The target is a thioredoxin domain-containing protein.

Target sequence: MADFKFLDAESLDTHLTTTAGLQLVHFGSSLVTSCNFMRRSLSIISPEFQGDLQMIEIELQLTQVEVVQRFQVRSLPTILIFKGDQIVERLERILLPAELRQFLQDTVSFHTEPGIVPKPKDQESSS

Starting binder sequence: SEEIDRELKELLKLLKRRGGKKLDKEDREEVAKIAGRMIRRDVKEMFEEGFTAKEVLEILKDFKPMLKIMNPDLAEIVEEEVEEAIREVERRAQ

Here is the predicted structure of the unmutated complex.
Amino acid sequence: MADFKFLDAESLDTHLTTTAGLQLVHFGSSLVTSCNFMRRSLSIISPEFQGDLQMIEIELQLTQVEVVQRFQVRSLPTILIFKGDQIVERLERILLPAELRQFLQDTVSFHTEPGIVPKPKDQESSS
Amino acid sequence: SEEIDRELKELLKLLKRRGGKKLDKEDREEVAKIAGRMIRRDVKEMFEEGFTAKEVLEILKDFKPMLKIMNPDLAEIVEEEVEEAIREVERRAQ
Repeated sequence: MADFKFLDAESLDTHLTTTAGLQLVHFGSSLVTSCNFMRRSLSIISPEFQGDLQMIEIELQLTQVEVVQRFQVRSLPTILIFKGDQIVERLERILLPAELRQFLQDTVSFHTEPGIVPKPKDQESSS
Repeated sequence: SEEIDRELKELLKLLKRRGGKKLDKEDREEVAKIAGRMIRRDVKEMFEEGFTAKEVLEILKDFKPMLKIMNPDLAEIVEEEVEEAIREVERRAQ
């Protein structure tokens, strides 16, 4: 239940600059079959990544289309993974839960060192 | 740089006009047509990504009740389109 956080696209920049650690942002729509599948897949695997990355859902609305264009979101579903305000991974296709799990495990392993405090807020701007 | 999906944009536009009121018959038919094309495109992409027919069927069958919870008006409008997609995948699996 606390595994997903819903944000307006306009709030994303502020969230990224005020929150430490890896942030997975799923740009989707409840109107799109593949997006509902990806949201469900993320929900299924999210407990395995608690503490390693936070999952954020953005339900795309008509008034927000231009806002999300600056992240170059051109198709749905799109997953962006941020470290600070920097995009470190982009996934623009659907994956089965096992493949999605592997992708996220690799992402966390590559962008995090074992034994480092998981969410140091103060100085992550240097990533 | 490409624009966001045109069909999704049109669908969102039609649904936003609803404003909490029922769509008229013409708008409902247009929503069903757009949604049907989007569903078929998603199914095609799933097969291209290597999903099996059984996996695609589970996704479509799970989509129905989830859509009823998340967007009941759309679920009513597109029910036949989702059912037709299921039947088509079932036929291809035989």

Every structure and binding outcome here is a computer prediction rather than a measurement.

Is the interaction with the target likely to be reinforced by the binder substitution I59K? No, it is likely undermined, and badly. Ile59, on the binder's third helix, rests against target Phe37, whereas the lysine design cannot be placed reliably on the target. A charged group is probably a poor partner for that aromatic ring. The starting design remains our reference, the one to beat.

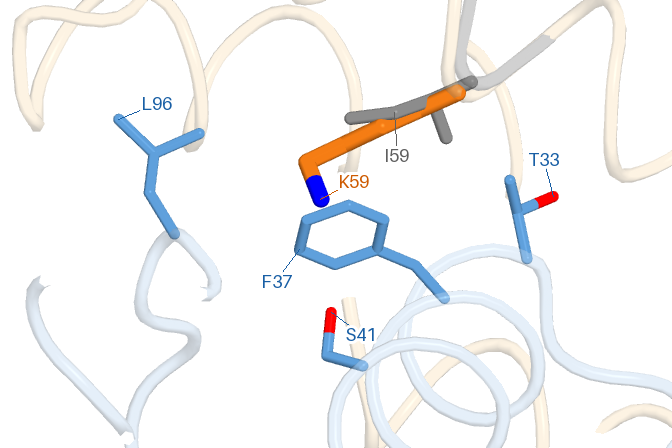
I59K is overlaid on the reference pose, with the old side chain gray, the new one orange and target Thr33, Phe37, Ser41 and Leu96 blue. Each close-up shows one of several predicted models, with close polar atoms joined by dashes; only those that persist from model to model count as bonds in the text.

Can a design with K13H, E45D, E49S and E55P out-bind the reference? No, it is predicted to fall short, and its placement is uncertain. In the reference, binder Lys13 meets target Leu62, binder Glu49 forms a salt bridge with target Arg93, and binder Glu55 meets target Leu96. Losing the bridge or putting proline in a helix could hurt, but we cannot separate these effects.

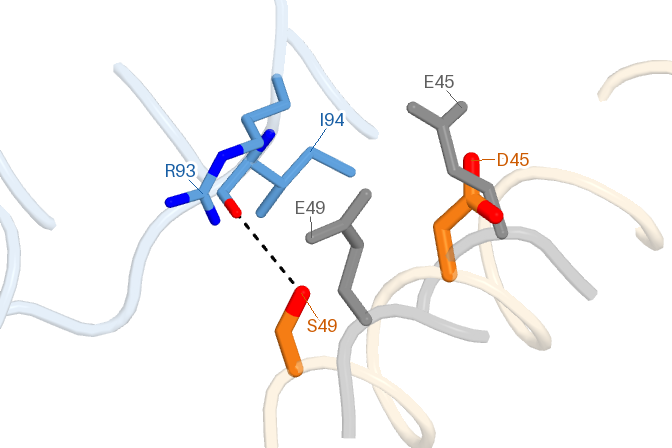
E49S and E45D are shown with target Arg93 and Ile94.

Is binding lost with L8F, M46Y, D62Q and N71F? Yes, predicted binding declines steeply, leaving no dependable complex. Binder Leu8 fits against target Ser29, Val32 and Leu76, and binder Met46 against target Ile94, so rings might crowd these sites. Binder Asp62 also gives up the charge that pairs it with target Arg40. No single substitution can be blamed.

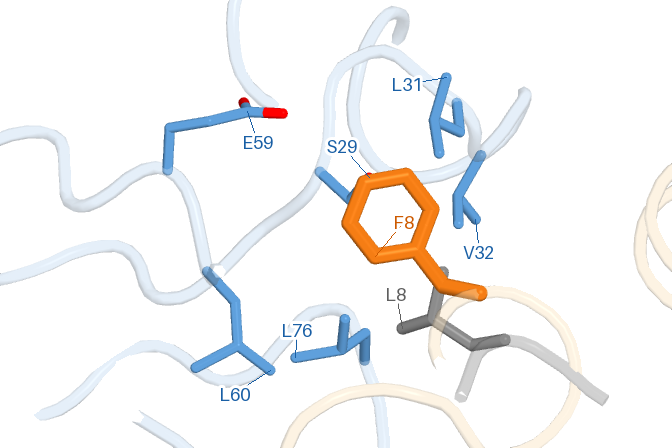
L8F is overlaid on the reference pose near target Ser29, Leu31, Val32 and Leu76.

Is K13E likely to reinforce the interaction? No, it likely leaves it much as it is, and we keep the lysine. Either residue, on the binder's first helix, lies against target Leu62. Since reversing the charge matters so little, the contact probably relies on the hydrocarbon stem they share.

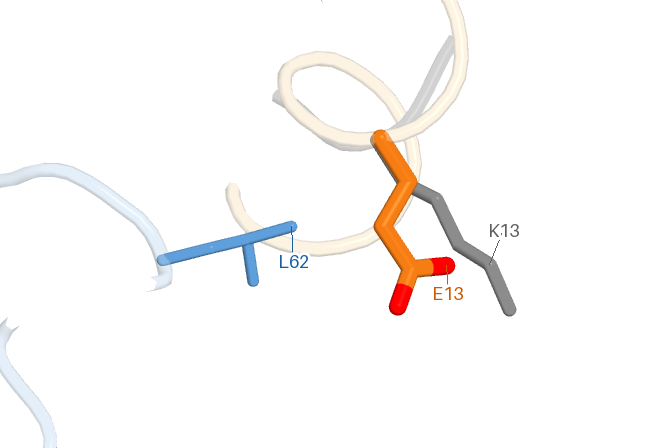
K13E is shown beside target Leu62.

Can the F51R design out-bind the reference? No, it is expected to fall short. Phe51, in a binder loop, nestles against target Phe37 and Leu96, while the arginine design has no well-defined bound position. This nonpolar patch seems better served by a ring than by a charge.

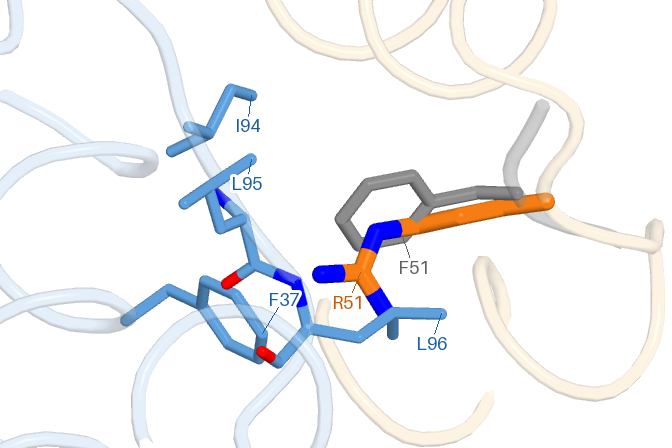
F51R is overlaid on the reference pose with target Phe37, Ile94, Leu95 and Leu96.

Is binding lost with D42L? Yes, computed binding declines sharply. Asp42, on the binder's second helix, hydrogen-bonds to the backbone of target Thr33 and Ser34 and to that serine's side chain. Leucine's side chain cannot make these bonds, which may explain why no convincing complex emerges.

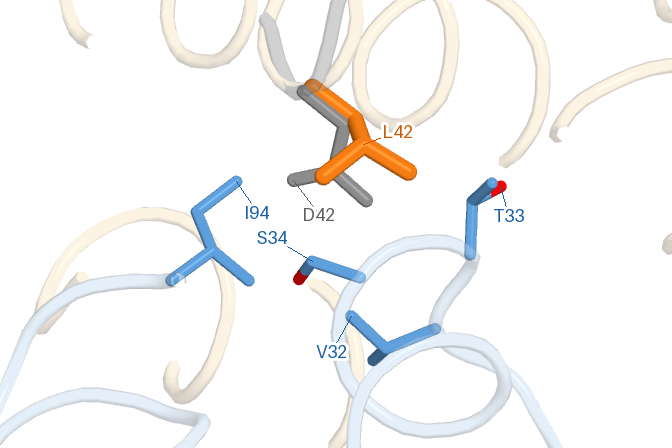
D42L is overlaid on the reference pose with target Val32, Thr33, Ser34 and Ile94.

Is the interaction likely to be reinforced by D5E, M38K, I39L and E55K? No, it is likely much weakened, and the binder's position becomes unclear. Binder Asp5, Met38 and Ile39 only graze the target, while binder Glu55 leans on target Leu96. M38K could bring a charge near the target's nonpolar Leu31 and Val32, but that is just one possible cause.

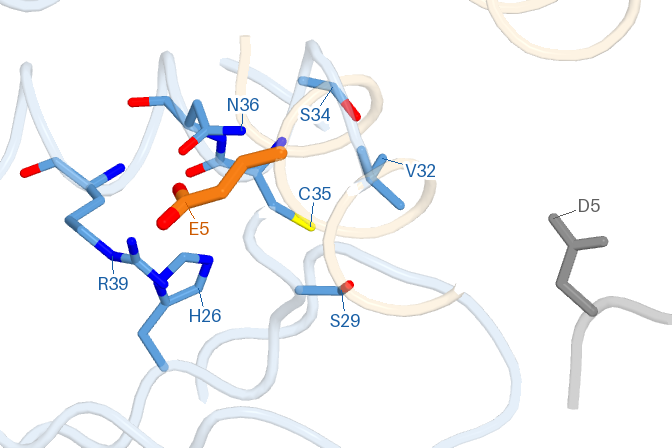
D5E is overlaid on the reference pose, with target residues including Ser29, Val32, Ser34 and Asn36.

Can a design with L12P, D42E, E45V and E55R out-bind the reference? No, it falls far short in the prediction, with no trustworthy bound arrangement. Proline replaces binder Leu12, which covers target Leu31, and may distort the first helix. Glutamate may also be too long to reproduce the hydrogen bonds of binder Asp42. Neither effect is isolated here.

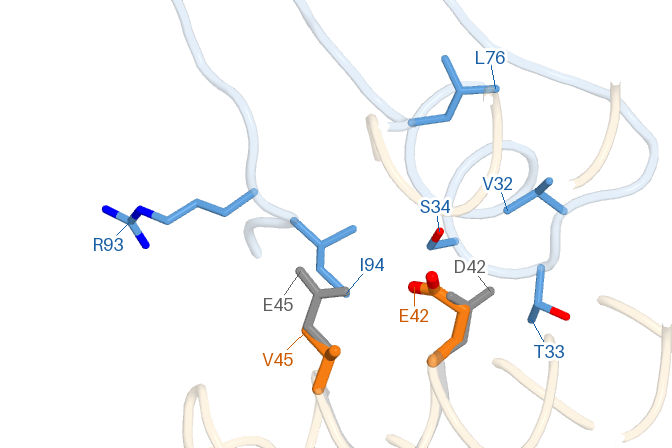
D42E and E45V are overlaid on the reference pose near target Thr33, Ser34, Arg93 and Ile94.

Is binding lost with K9F? No, predicted binding is gained, and this design becomes the reference. Lys9, on the binder's first helix, contacts target Leu62, and phenylalanine keeps that partner. The ring presumably offers the leucine a broader nonpolar surface, without a charge that needs water around it.

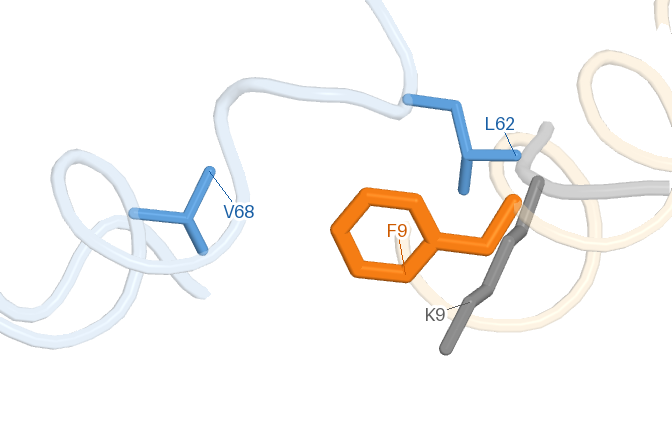
K9F is shown with target Leu62 and Val68.

Is D42S likely to reinforce the interaction? No, it likely undermines it. The binder's new serine still hydrogen-bonds to target Ser34, but loses aspartate's bonds to the backbone of target Thr33 and Ser34. As with leucine, the result suggests that those backbone bonds matter in this setting.

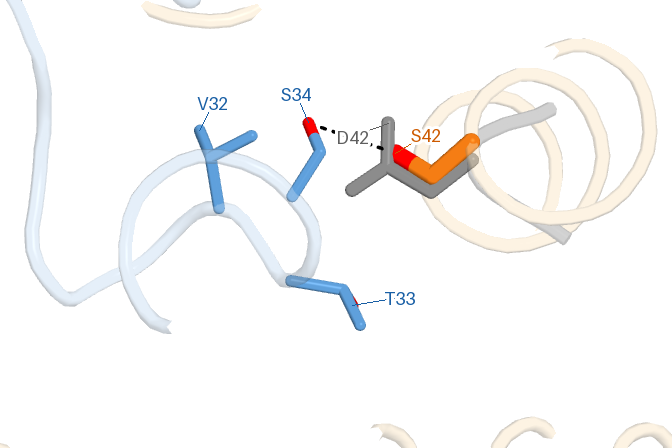
D42S is shown with target Val32, Thr33 and Ser34.

Can the I59F design out-bind the reference? No, it is predicted to fall far short. The contact of binder Ile59 with target Phe37 gives way to a complex too uncertain to interpret. Since both lysine and phenylalanine fare badly, being nonpolar seems insufficient here, and isoleucine's size and shape probably count too.

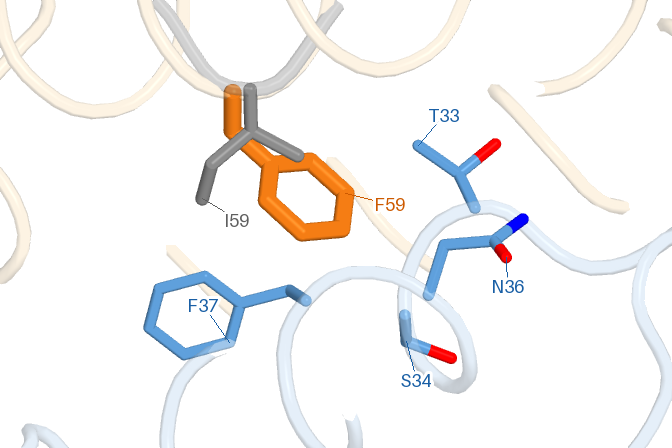
I59F is overlaid on the reference pose with target Thr33, Ser34, Asn36 and Phe37.

Is binding lost with E2P? No, modelled binding improves, so E2P joins K9F in the reference. Both glutamate and proline merely brush target Arg74, so the contacts do not explain the gain. Proline is often comfortable in a helix's opening turn and might steady this end of the binder.

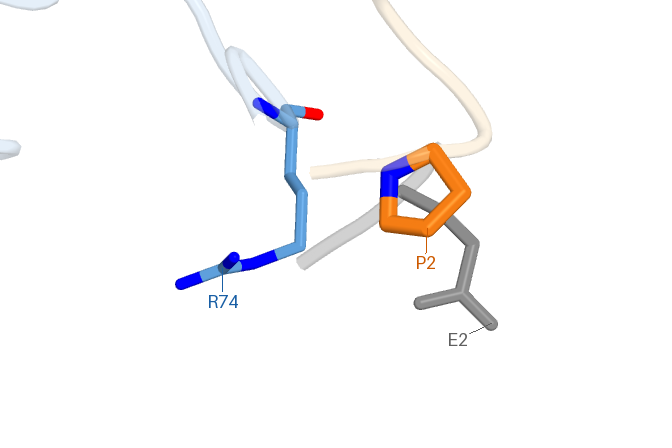
E2P is shown beside target Arg74.

Is the interaction likely to be reinforced by M46A? No, it is likely undermined. Met46, on the binder's second helix, reaches target Ser34 and Ile94, whereas alanine touches target Phe37 instead. Some contacts form elsewhere, but binder Leu8 and Leu12 leave target Leu31, binder Lys13 leaves target Leu62, and binder Glu49 nears the like charge of target Glu99. Removing bulk seems to shift the binder into a poorer fit.

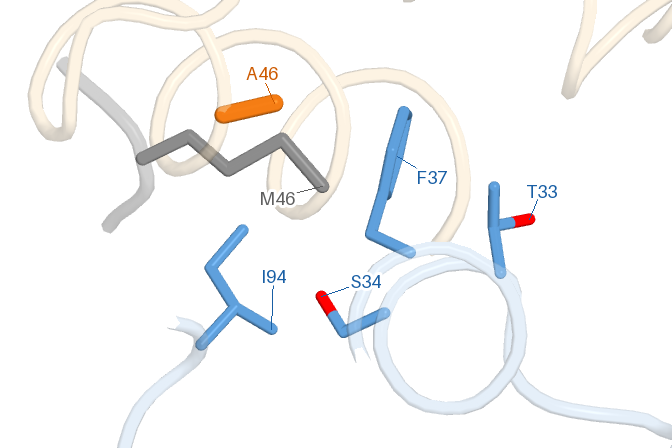
M46A is shown with target Thr33, Ser34, Phe37 and Ile94.

Can the L57V design out-bind the reference? Yes, it is predicted to, and we carry L57V forward. Neither residue at this third-helix position keeps in contact with the target. However, binder Met66 now meets target Asn36, and binder Asn71 settles against target Leu31 as binder Leu12 leaves it. The benefit is probably indirect, perhaps through a change in how the helices sit together.

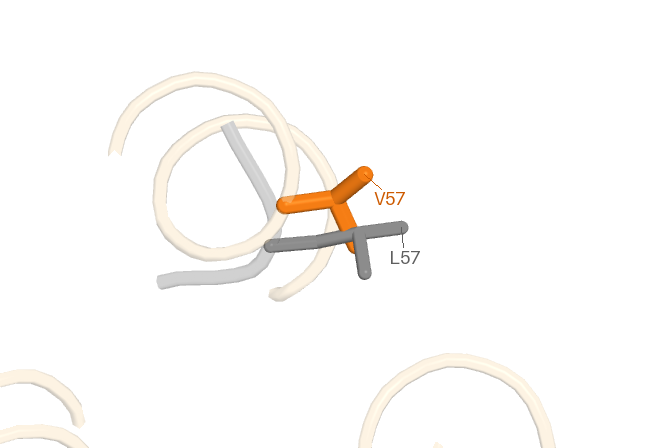
L57V is shown, with no target residue near enough to draw.

Is binding lost with D5Y, D42S, M46F and E49N? No, computed binding is gained, and all four enter the reference. Binder Asp5 hardly reaches the target, but tyrosine lies along target Val73 through Leu76 and hydrogen-bonds to the Val73 backbone. Binder Phe46 keeps methionine's partners and adds target Phe37. Binder Asn49 trades the salt bridge to target Arg93 for a hydrogen bond and meets target Ile94. Binder Ser1 also gains a backbone hydrogen bond with target Leu76.

Notice that D42S, unfavorable alone in an earlier reference, comes along, though the serine now makes only glancing contact. The added packing may offset the lost bonds, but we cannot credit any one substitution.

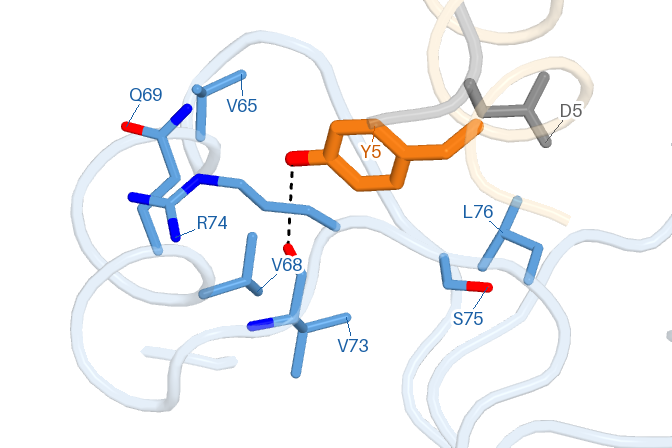
D5Y is shown with target residues including Val73, Arg74, Ser75 and Leu76.

Is L12W likely to reinforce the interaction? No, it likely undermines it severely. In the current reference, binder Leu12 sits against target Leu62, and with tryptophan the binder finds no reliable seat. The large double ring is probably too much for the space between the first helix and the target.

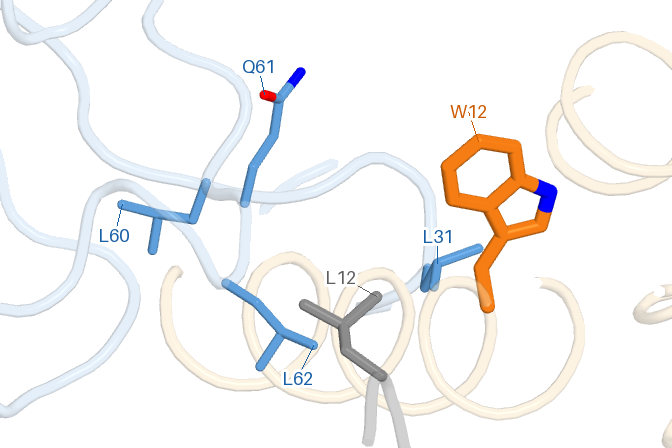
L12W is overlaid on the reference pose with target Leu31, Leu60, Gln61 and Leu62.

Can the K13F design out-bind the reference? No, it is expected to fall far short. Binder Lys13 touches target Leu62, but phenylalanine finds no lasting partner. Binder Leu8 also loses target Val32, and binder Glu45 loses target Ile94. Recall that glutamate is tolerated here in the starting design: this position seems to suit a flexible, polar side chain, although the same lysine-to-phenylalanine swap helps at binder position 9.

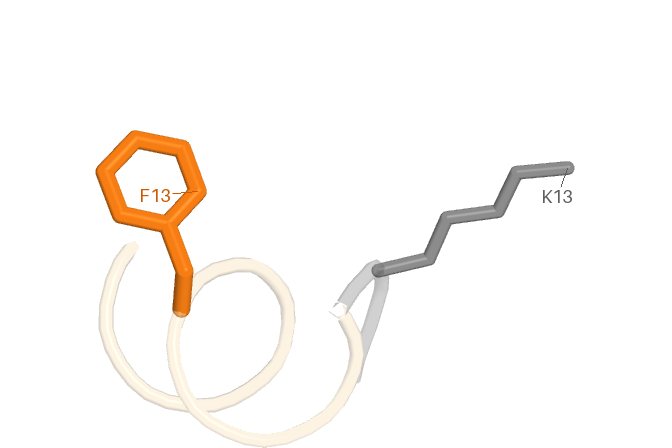
K13F is shown with the old binder overlaid on the new pose and no target residue near enough to draw.

Is binding lost with I39T? Yes, predicted binding declines greatly, and no credible complex remains. Ile39, on the binder's second helix, only skims target Thr33, which hardly explains so large an effect. A smaller, more polar residue might disturb the binder's own packing.

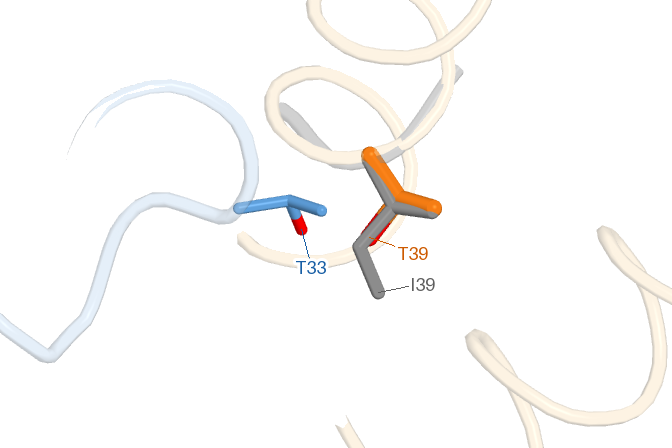
I39T is overlaid on the reference pose beside target Thr33.

The best design overall carries E2P, D5Y, K9F, D42S, M46F, E49N and L57V, and is predicted to bind far better than the start.

Final binder sequence: SPEIYRELFELLKLLKRRGGKKLDKEDREEVAKIAGRMIRRSVKEFFENGFTAKEVVEILKDFKPMLKIMNPDLAEIVEEEVEEAIREVERRAQ

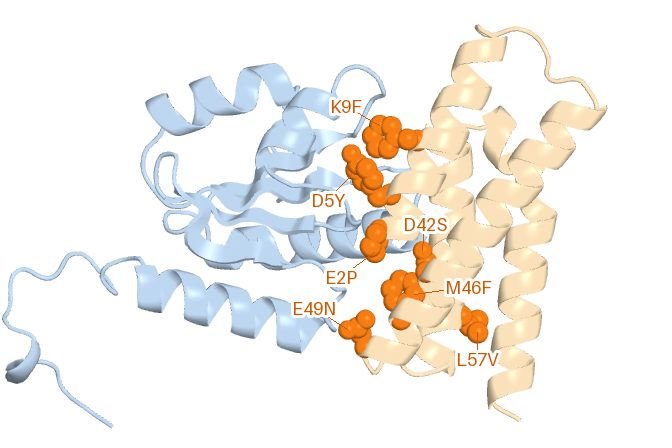
The whole final complex shows the target in pale blue and the binder in pale orange, with side chains that differ from the start as orange spheres.

So what does this target want from a binder? The predictions favor a largely nonpolar face with carefully sized side chains. On the binder's first helix, that means Tyr5 along target Val73 through Leu76, Leu8 against target Leu31, Val32 and Leu76, and Phe9 and Leu12 at target Leu62. Around target Phe37 and Ile94, they favor bulky nonpolar residues at binder positions 46 and 51, with isoleucine at 59. Binder position 42 prefers aspartate when changed alone, though the best design has serine, and binder Asn49 supplies a polar partner for target Arg93.

Elsewhere on the binder, the predictions favor Pro2, Ile39, Val57 and a flexible, polar residue at 13. They argue against positive charge at binder positions 51 and 59, leucine at 42, alanine at 46, and large rings at 12, 13 and 59.